Interviewer: The target is a DUF1834-containing protein from Magnetobacterium.

Target sequence: MEDILSIERAIIAKLKTIAALKNVGSYSGQFDTVLTLTLPAVLVMYDSATIDNVAGRGVHGIVTVRFTVLVVGKTSYGRETISTDVRSSLDAVRNALNGLQINGKNKILTWEGEKLEMISKAGEFWYAQSYKFIDSLSEGLKQ

Starting minibinder: NPSESRRRAERQAFIAAMIRIQELARAPGAKRKLERFLREVRRNGGDTPYTRFTIRALERLIRRA

Co-folded model of the target and the binder:
């Protein structure tokens, strides 16, 4: 049960090492600053856990756990820097999280892609990056 | 997948709410506008983590406005 929260904490702790991010938060936990939206900002969201049954008669299953990481950015200056500033934040988050070993275990966070979800009237770009890791029921994901 | 579509719709509704909160916080009469939006969210929102987050956000901003 608390495995999801510990994973979320590990993701947040890693993202807080990125000096360029002014805000790092979670929608499901205690977080302080996303609402000021000092940019660039990141919000970590648990998305889903889905089970793929293992062939045979065992009680073991493969669970794919997914997190969405919202990356919010805004241009600082003219047109030539708009995509570079936002892309730098997206790349920094991906570089930090893709391949991240969760809590020192054999659970590796893997980037699955990104999508622009929304652009505000103020020119703030809201991207969603998707991440997964694969676990098994025998490793106590339900604990 | 209906489940994935519902979760994406909830995520997009959440993003829209956060954007609106920022717009209201910058507008003249911010406190009154935020209070009105808070009442709307309490009335129409389900009991979801997104709704709980949005309410906490509004309450914090109203206190500072």
């Amino acid at each position: 049960m608390e495995d999801i929260l510990s994973i979320e904490r590990a993701i947040i702790a890693k993202l807080k090492t990125i000096a360029a991010l002014k805000n790092v938060g979670s929608y499901s936990g205690q977080f302080d600053t996303v609402l000021t939206l000092t940019l660039p900002a990141v919000l970590v969201m648990y998305d889903s856990a889905t089970i793929d049954n293992v062939a045979g008669r065992g009680v073991h299953g493969i669970v794919t756990v997914r997190f969405t990481v919202l990356v919010v950015g805004k241009t600082s200056y003219g047109r030539e820097t708009i995509s570079t500033d936002v892309r730098s934040s997206l790349d920094a988050v991906r570089n930090a999280l893709n391949g991240l070993q969760i809590n020192g275990k054999n659970k590796i966070l893997t980037w699955e892609g990104e999508k622009l979800e929304m652009i505000s009237k103020a020119g703030e770009f809201w991207y969603a990056q998707s991440y997964k890791f694969i676990d098994s029921l025998s490793e106590g994901l339900k604990q | 997948n209906p489940s994935e579509s519902r979760r994406r719709a909830e995520r997009q509704a959440f993003i829209a709410a956060m954007i609106r909160i920022q717009e209201l916080a910058r507008a003249p009469g911010a406190k009154r506008k935020l209070e009105r939006f808070l009442r709307e969210v309490r009335r129409n929102g389900g009991d979801t983590p997104y709704t709980r987050f949005t309410i906490r956000a509004l309450e914090r901003l109203i206190r500072r406005a």

Designer: All the structures and outcomes we discuss are computed predictions, and none comes from an experiment.

Interviewer: Is the R7Y, F14A, F53P variant predicted to bind worse than the starting design?

Designer: Yes, far worse, with no reliable placement on the target. In the parent sequence, R7 forms a salt bridge with target D47, F14 rests on target L43 and L70, and F53 meets target Y27, F31 and V34. Losing both rings probably strips away hydrophobic contact, and proline may disrupt helix 3.

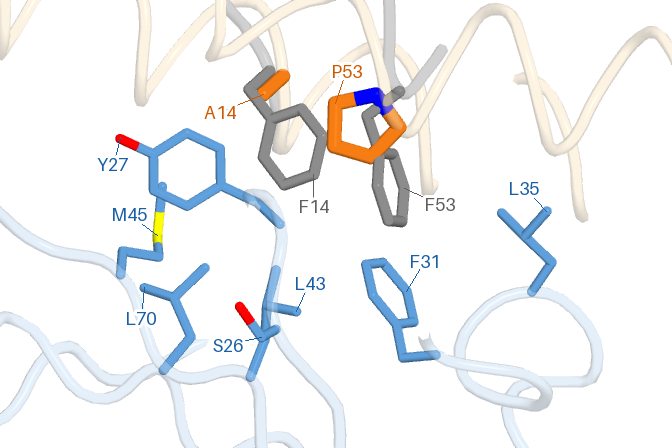
F53P and F14A laid onto the earlier pose near target Y27, F31, L43 and L70, with old side chains gray, new ones orange and target residues blue. In every panel, a dashed line is a polar contact in that particular model; the text counts only contacts that most of the models share.

Interviewer: Do R7M, I15L and Y50P improve or spoil binding?

Designer: They are predicted to spoil it badly, leaving no trustworthy complex. The parent's I15 nestles among target L70, E117, M118 and W126, while Y50 lies against target Y27 and M45. Reshaping the first, putting a helix-breaking proline at the second or removing R7's charge could each contribute.

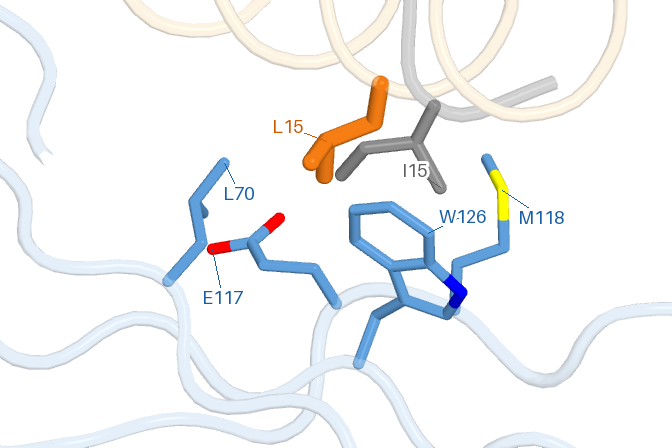
I15L beside target L70, E117, M118 and W126.

Interviewer: Do R7E, A16Y and M18F weaken binding?

Designer: Yes, in the prediction, and the binder repositions. E7 loses the salt bridge to target D47, as expected between two acids. Y16 touches target M118 just as alanine did. F18 trades target W126 for Y27, F31, L43 and L70, but the binder's F14 loses target L43 and its I15 loses target M118. The ring's gains may come at its neighbours' expense.

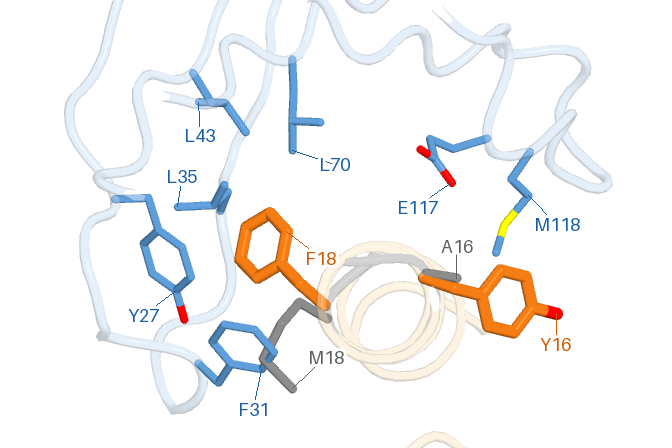
M18F and A16Y near target Y27, F31, L43, L70 and M118, with the old binder laid onto the new pose.

Interviewer: Would R8S, I19L and R52E weaken or strengthen the grip?

Designer: Strengthen it, according to the model, so this becomes the parent sequence. R8 paired with target E117 but sat near the positive K115. Serine hydrogen-bonds to both, plausibly relieving repulsion. L19 keeps target S120 and W126 while releasing M118, and E52 reaches target Y27, where arginine had no lasting contact. The binder also resettles, with R11 gaining a salt bridge to target D47, so no single swap earns the credit.

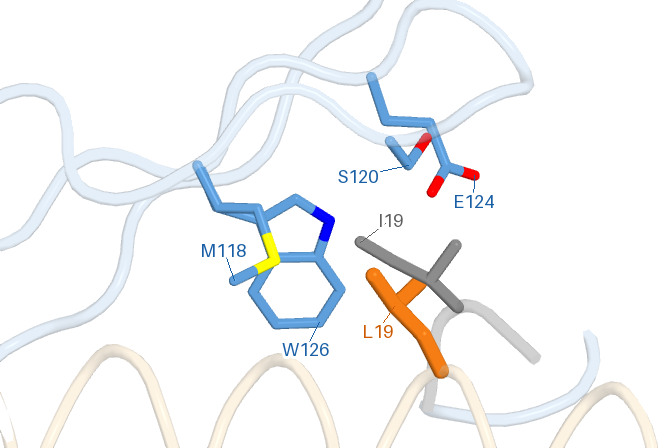
I19L beside target M118, S120 and W126.

Interviewer: Does binding get worse or better with Q12W, R60N and L61Y?

Designer: Much worse, most likely. Q12 hydrogen-bonds to target E117, whereas tryptophan gives that up and leans on target M118. L61 fits against target F31 and L35, but tyrosine only grazes L35. Position 60 is marginal either way. The binder moves, perhaps because the larger rings fit poorly.

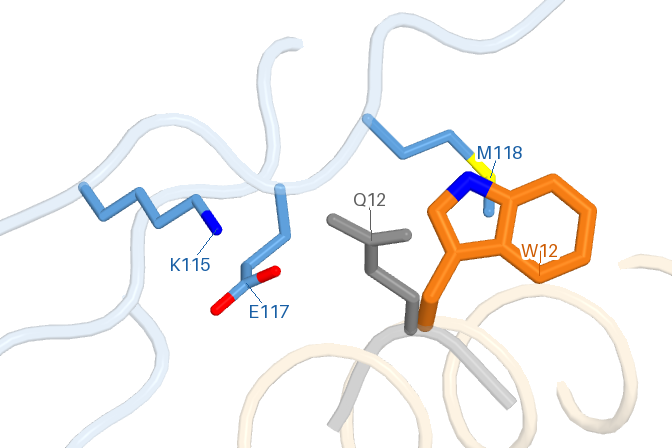
Q12W near target K115, E117 and M118.

Interviewer: Is the R7Q, M18A, L19K variant worse than the parent?

Designer: Yes, it is predicted to be far worse, and no dependable arrangement emerges. Alanine probably cannot replace M18's contact with target F31, and lysine brings charge to where L19 covers target S120 and W126. Glutamine removes a like-charge pairing of R7 with target R66, but any benefit is hidden.

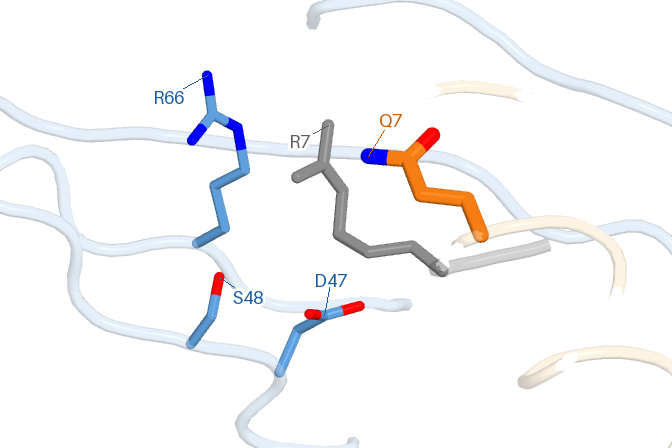
R7Q laid onto the earlier pose near target D47 and R66.

Interviewer: Do R11E, R26M and A57Y tend to improve or spoil binding?

Designer: They spoil it severely in the model, which cannot place the binder with confidence. R11 bridges target D47 and E117, so glutamate there would likely be repelled. Methionine cannot make R26's side-chain hydrogen bond to the backbone of target L35, and tyrosine may crowd the spot where A57 meets target F31.

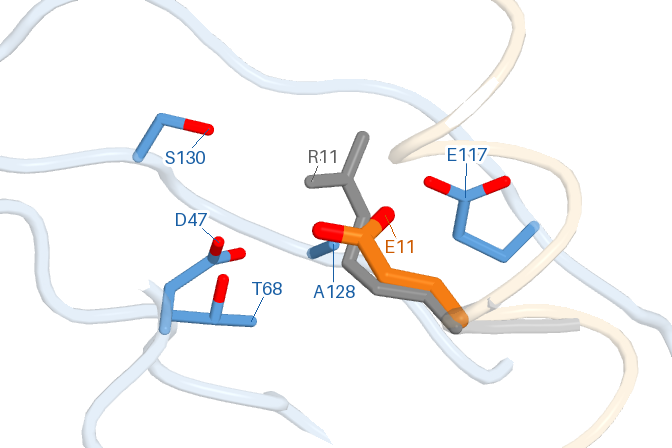
R11E laid onto the earlier pose near target D47, T68 and E117.

Interviewer: Do L19A, Q22V and F53L weaken binding?

Designer: Yes, sharply, and the predicted docking becomes uncertain. The parent's F53 spans target S26, Y27, F31, L43 and M45, a patch leucine may be too small to cover. Alanine shortens position 19's reach toward target W126, and valine cannot form Q22's hydrogen bond to the backbone of target V34.

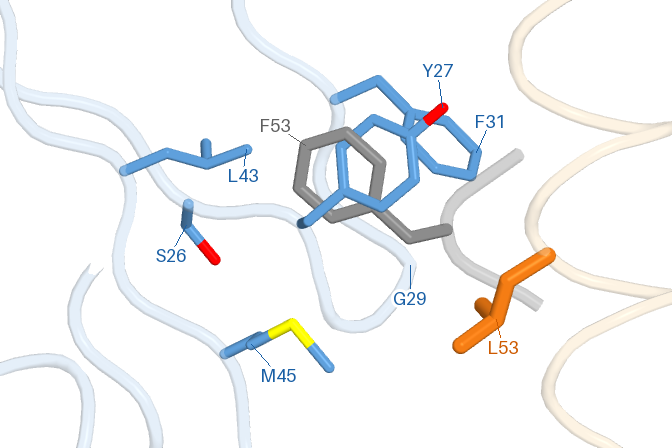
F53L beside target Y27, F31, L43 and M45.

Interviewer: What do R11Q, M18F and Q22R do to the grip?

Designer: They are predicted to weaken it greatly. Q11 hydrogen-bonds to the backbone of target Y46, but arginine's salt bridges to target D47 and E117 are gone. As the binder shifts, its S8 also loses target K115 and E117. F18 touches more of the hydrophobic patch and R22 pairs with target E124, yet these gains apparently cannot compensate.

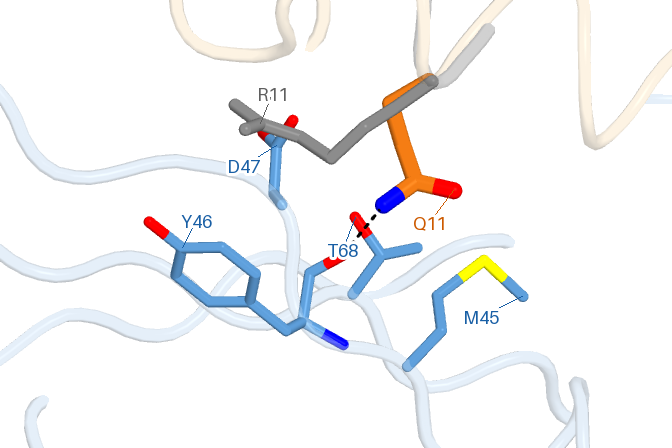
R11Q near target M45, Y46 and D47, with the old binder laid onto the new pose.

Interviewer: Is binding worse or better with A16Y, F53M and R60Y?

Designer: Worse, most likely. M53 retains target Y27 and F31 but loses S26, L43 and M45, suggesting that a flexible chain covers this patch less well than a ring. Y16 still only brushes target M118. Y60 gains a hydrogen bond to target D32, while the binder's R11 loses its bridge to target D47.

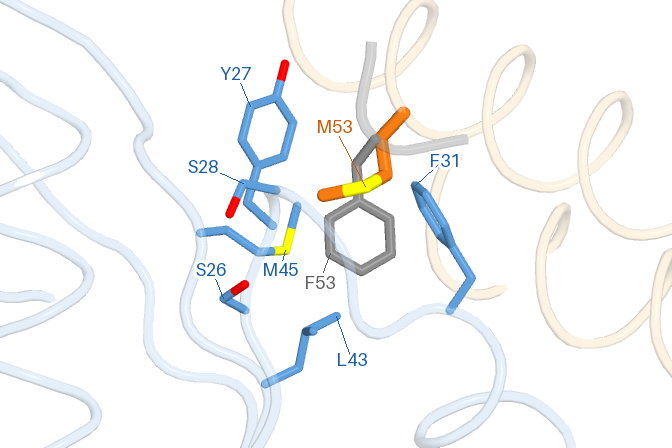
F53M beside target Y27, F31, L43 and M45.

Interviewer: Is the I15L, I21F, Y50F variant worse than the parent?

Designer: Yes, far worse in the prediction, with no credible docking. Y50 hydrogen-bonds to target D47 and T68, and phenylalanine lacks the hydroxyl for that. F21 adds bulk where isoleucine meets target F31. Both variants containing I15L fare badly, hinting that isoleucine's shape matters beside target L70 and W126, though other swaps accompany it each time.

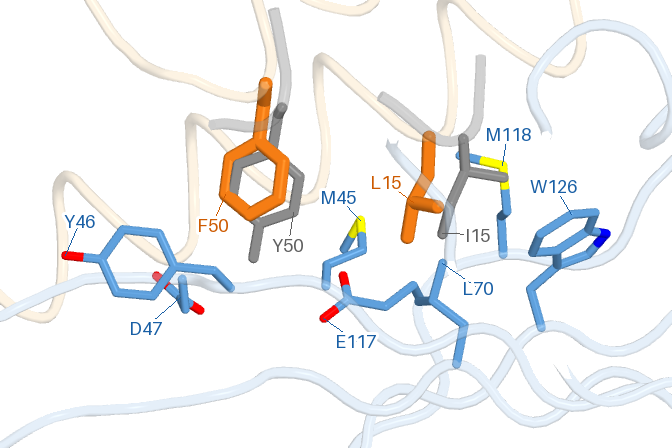
I15L and Y50F near target M45, D47, L70 and W126.

Interviewer: Do P2R, M18L and R60E improve or spoil binding?

Designer: They are predicted to improve it, and all carry into the new parent sequence. Where M18 touched target F31, leucine sits against target V34 and W126. E60 now contacts target F31, where arginine only skimmed a nearby loop. Position 2 has no persistent contact before or after. Better hydrophobic fit may outweigh the loss of R11's bridge to target D47.

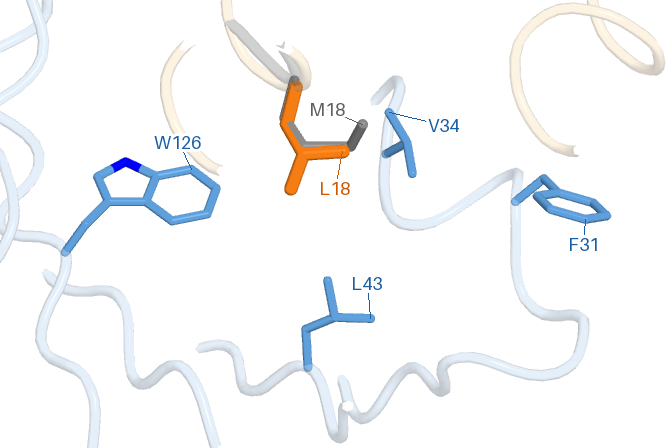
M18L among target F31, V34 and W126.

Interviewer: Do R7Q, A25P and E52A weaken binding?

Designer: Yes, the model says they do. Alanine loses E52's hydrogen bond to target Y27. Proline may distort helix 1, and the binder's nearby Q22 loses its hydrogen bond to the backbone of target V34. Q7 no longer touches target R66, so removing that like-charge pairing also removes a contact.

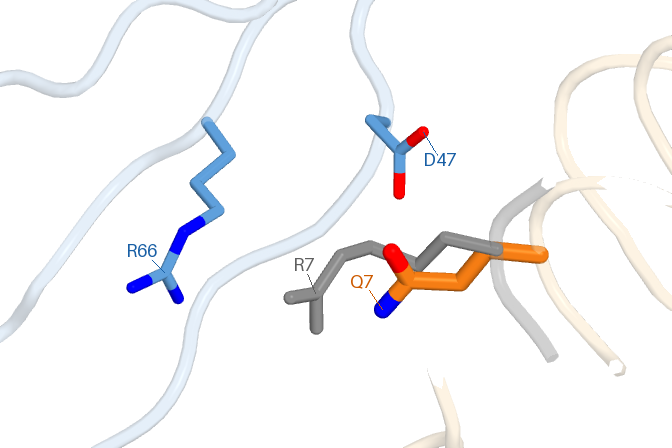
R7Q near target D47 and R66.

Interviewer: Would Q12M, F14H and I21M weaken or strengthen the grip?

Designer: Weaken it drastically, by prediction, leaving no convincing bound arrangement. F14 lies on target L43, M45 and L70, a greasy surface that probably suits polar histidine poorly. Methionine cannot reproduce Q12's hydrogen bond to target E117, and at 21 it replaces a branched side chain touching target V34.

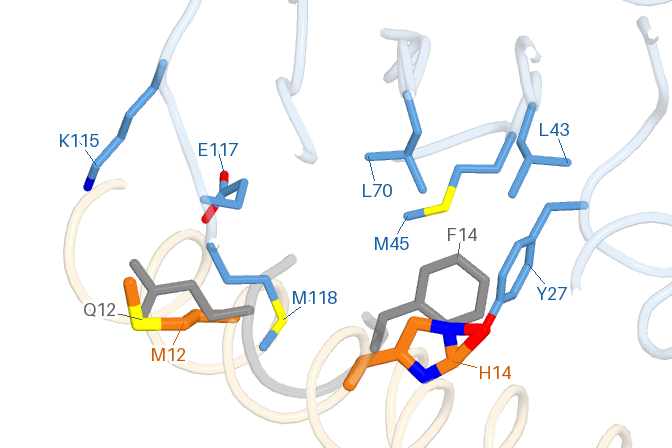
F14H and Q12M near target L43, M45, L70 and E117.

Interviewer: Does binding get worse or better with L18M, A27S and P49Q?

Designer: Worse, most likely. M18 keeps target V34 but loses W126, consistent with leucine fitting better. P49 rested against target Y46. Glutamine instead touches target Y27 and hydrogen-bonds to the backbone of target Y46 and D47, while the binder's Y50 loses some contact with D47. The binder's position 27 stays off the interface.

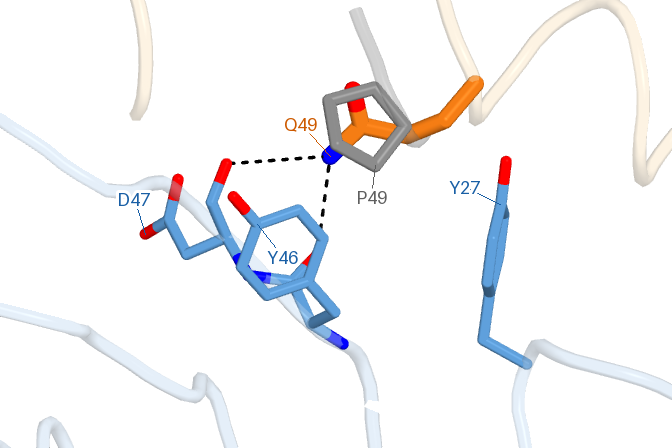
P49Q beside target Y27, Y46 and D47.

Interviewer: Is the R6E, Q22R, R36A variant worse than the parent?

Designer: No, it is predicted to be better, and it becomes the parent sequence. Q22 hydrogen-bonded to the backbone of target V34. Arginine instead lies along target L35 and forms a salt bridge with E124. Positions 6 and 36 make no lasting target contact, so that bridge is the most visible explanation. Q22R also appeared in a much poorer variant, but that one gave up R11.

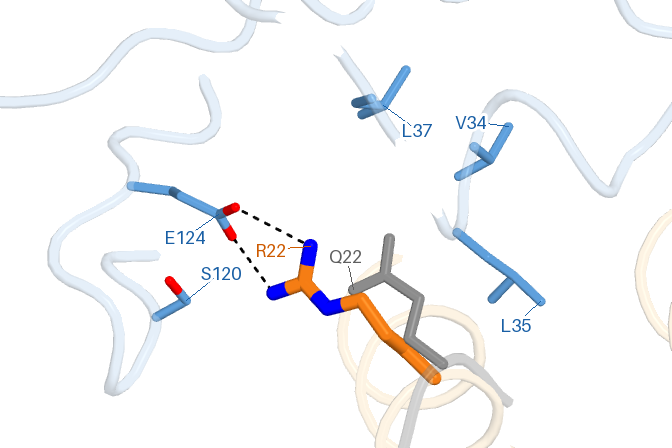
Q22R near target V34, L35 and E124.

Interviewer: Do R11S, Q12V and Y50H improve or spoil binding?

Designer: They are expected to spoil it badly. S11 and V12 still touch target E117, but the salt bridge and hydrogen bond to it vanish. H50 keeps target M45 while losing tyrosine's hydrogen bonds to target D47 and T68. Mere contact seems a poor substitute for these polar pairings.

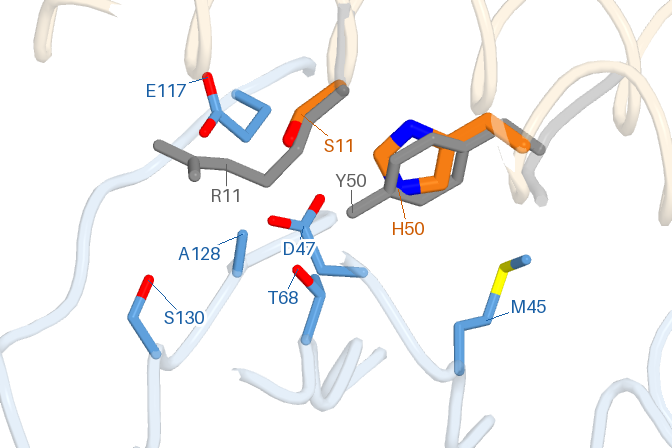
Y50H and R11S near target M45, D47, T68 and E117.

Interviewer: Do R2T, R7D and E60Q weaken binding?

Designer: Yes, greatly, in the prediction. Aspartate might seem a natural partner for target R66, but D7 makes no stable contact, and the binder's R11 loses target T68. T2 gives up a faint touch on target D47 and S48, and Q60 grazes target F31 as glutamate did. These small changes don't fully explain the drop.

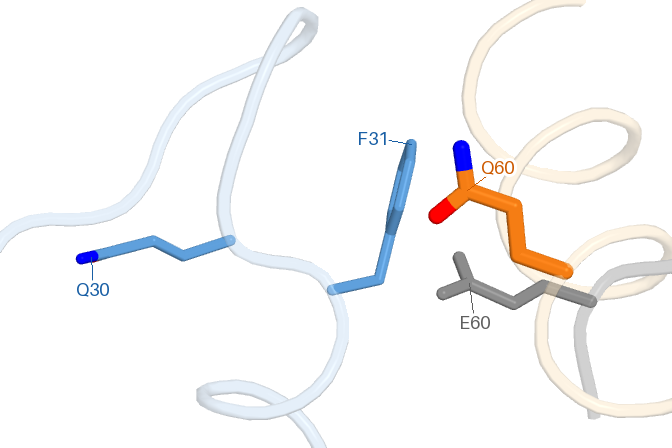
E60Q beside target Q30 and F31.

Interviewer: Which design comes out best overall?

Designer: The one carrying P2R, R6E, R8S, M18L, I19L, Q22R, R36A, R52E and R60E. It is predicted to bind far better than the start, with a confidently modelled interface.

Final sequence: NRSESERSAERQAFIAALLRIRELARAPGAKRKLEAFLREVRRNGGDTPYTEFTIRALEELIRRA

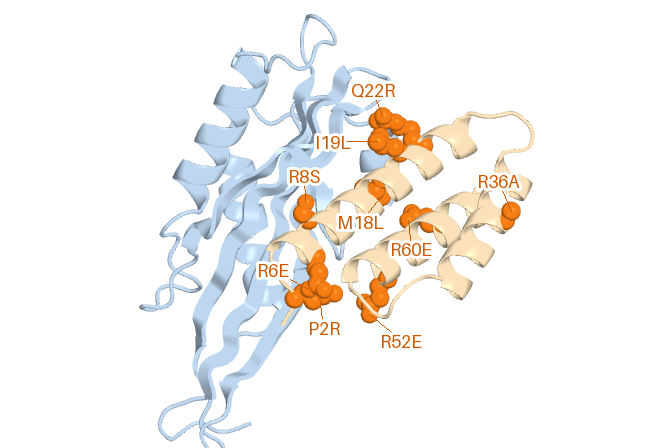
The whole final complex, with the target pale blue, the binder pale orange and side chains that differ from the start as orange spheres.

Interviewer: What does this target want from a binder?

Designer: The predictions favor a hydrophobic centre supplied by helices 1 and 3. Phenylalanines at binder positions 14 and 53 cover target L43, M45, L70, Y27 and F31 between them. I15, L18 and L19 surround target W126, while I21, a small A57 and L61 meet target F31.

Around that centre, they favor matched polar partners. The binder's R11 and Q12 engage target E117, S8 bonds to target K115 and E117, and R22 pairs with target E124. Y50 hydrogen-bonds to target D47 and T68, and E52 to target Y27. R7 is worth keeping despite its proximity to target R66, since every variant replacing it fares worse.

Because swaps come in groups, the lessons for single positions are inferences. Still, the predictions argue against new prolines within the helices, smaller or polar residues in the hydrophobic centre, bulky rings at 12, 18, 57 or 61, and any loss of the positive charge at 11.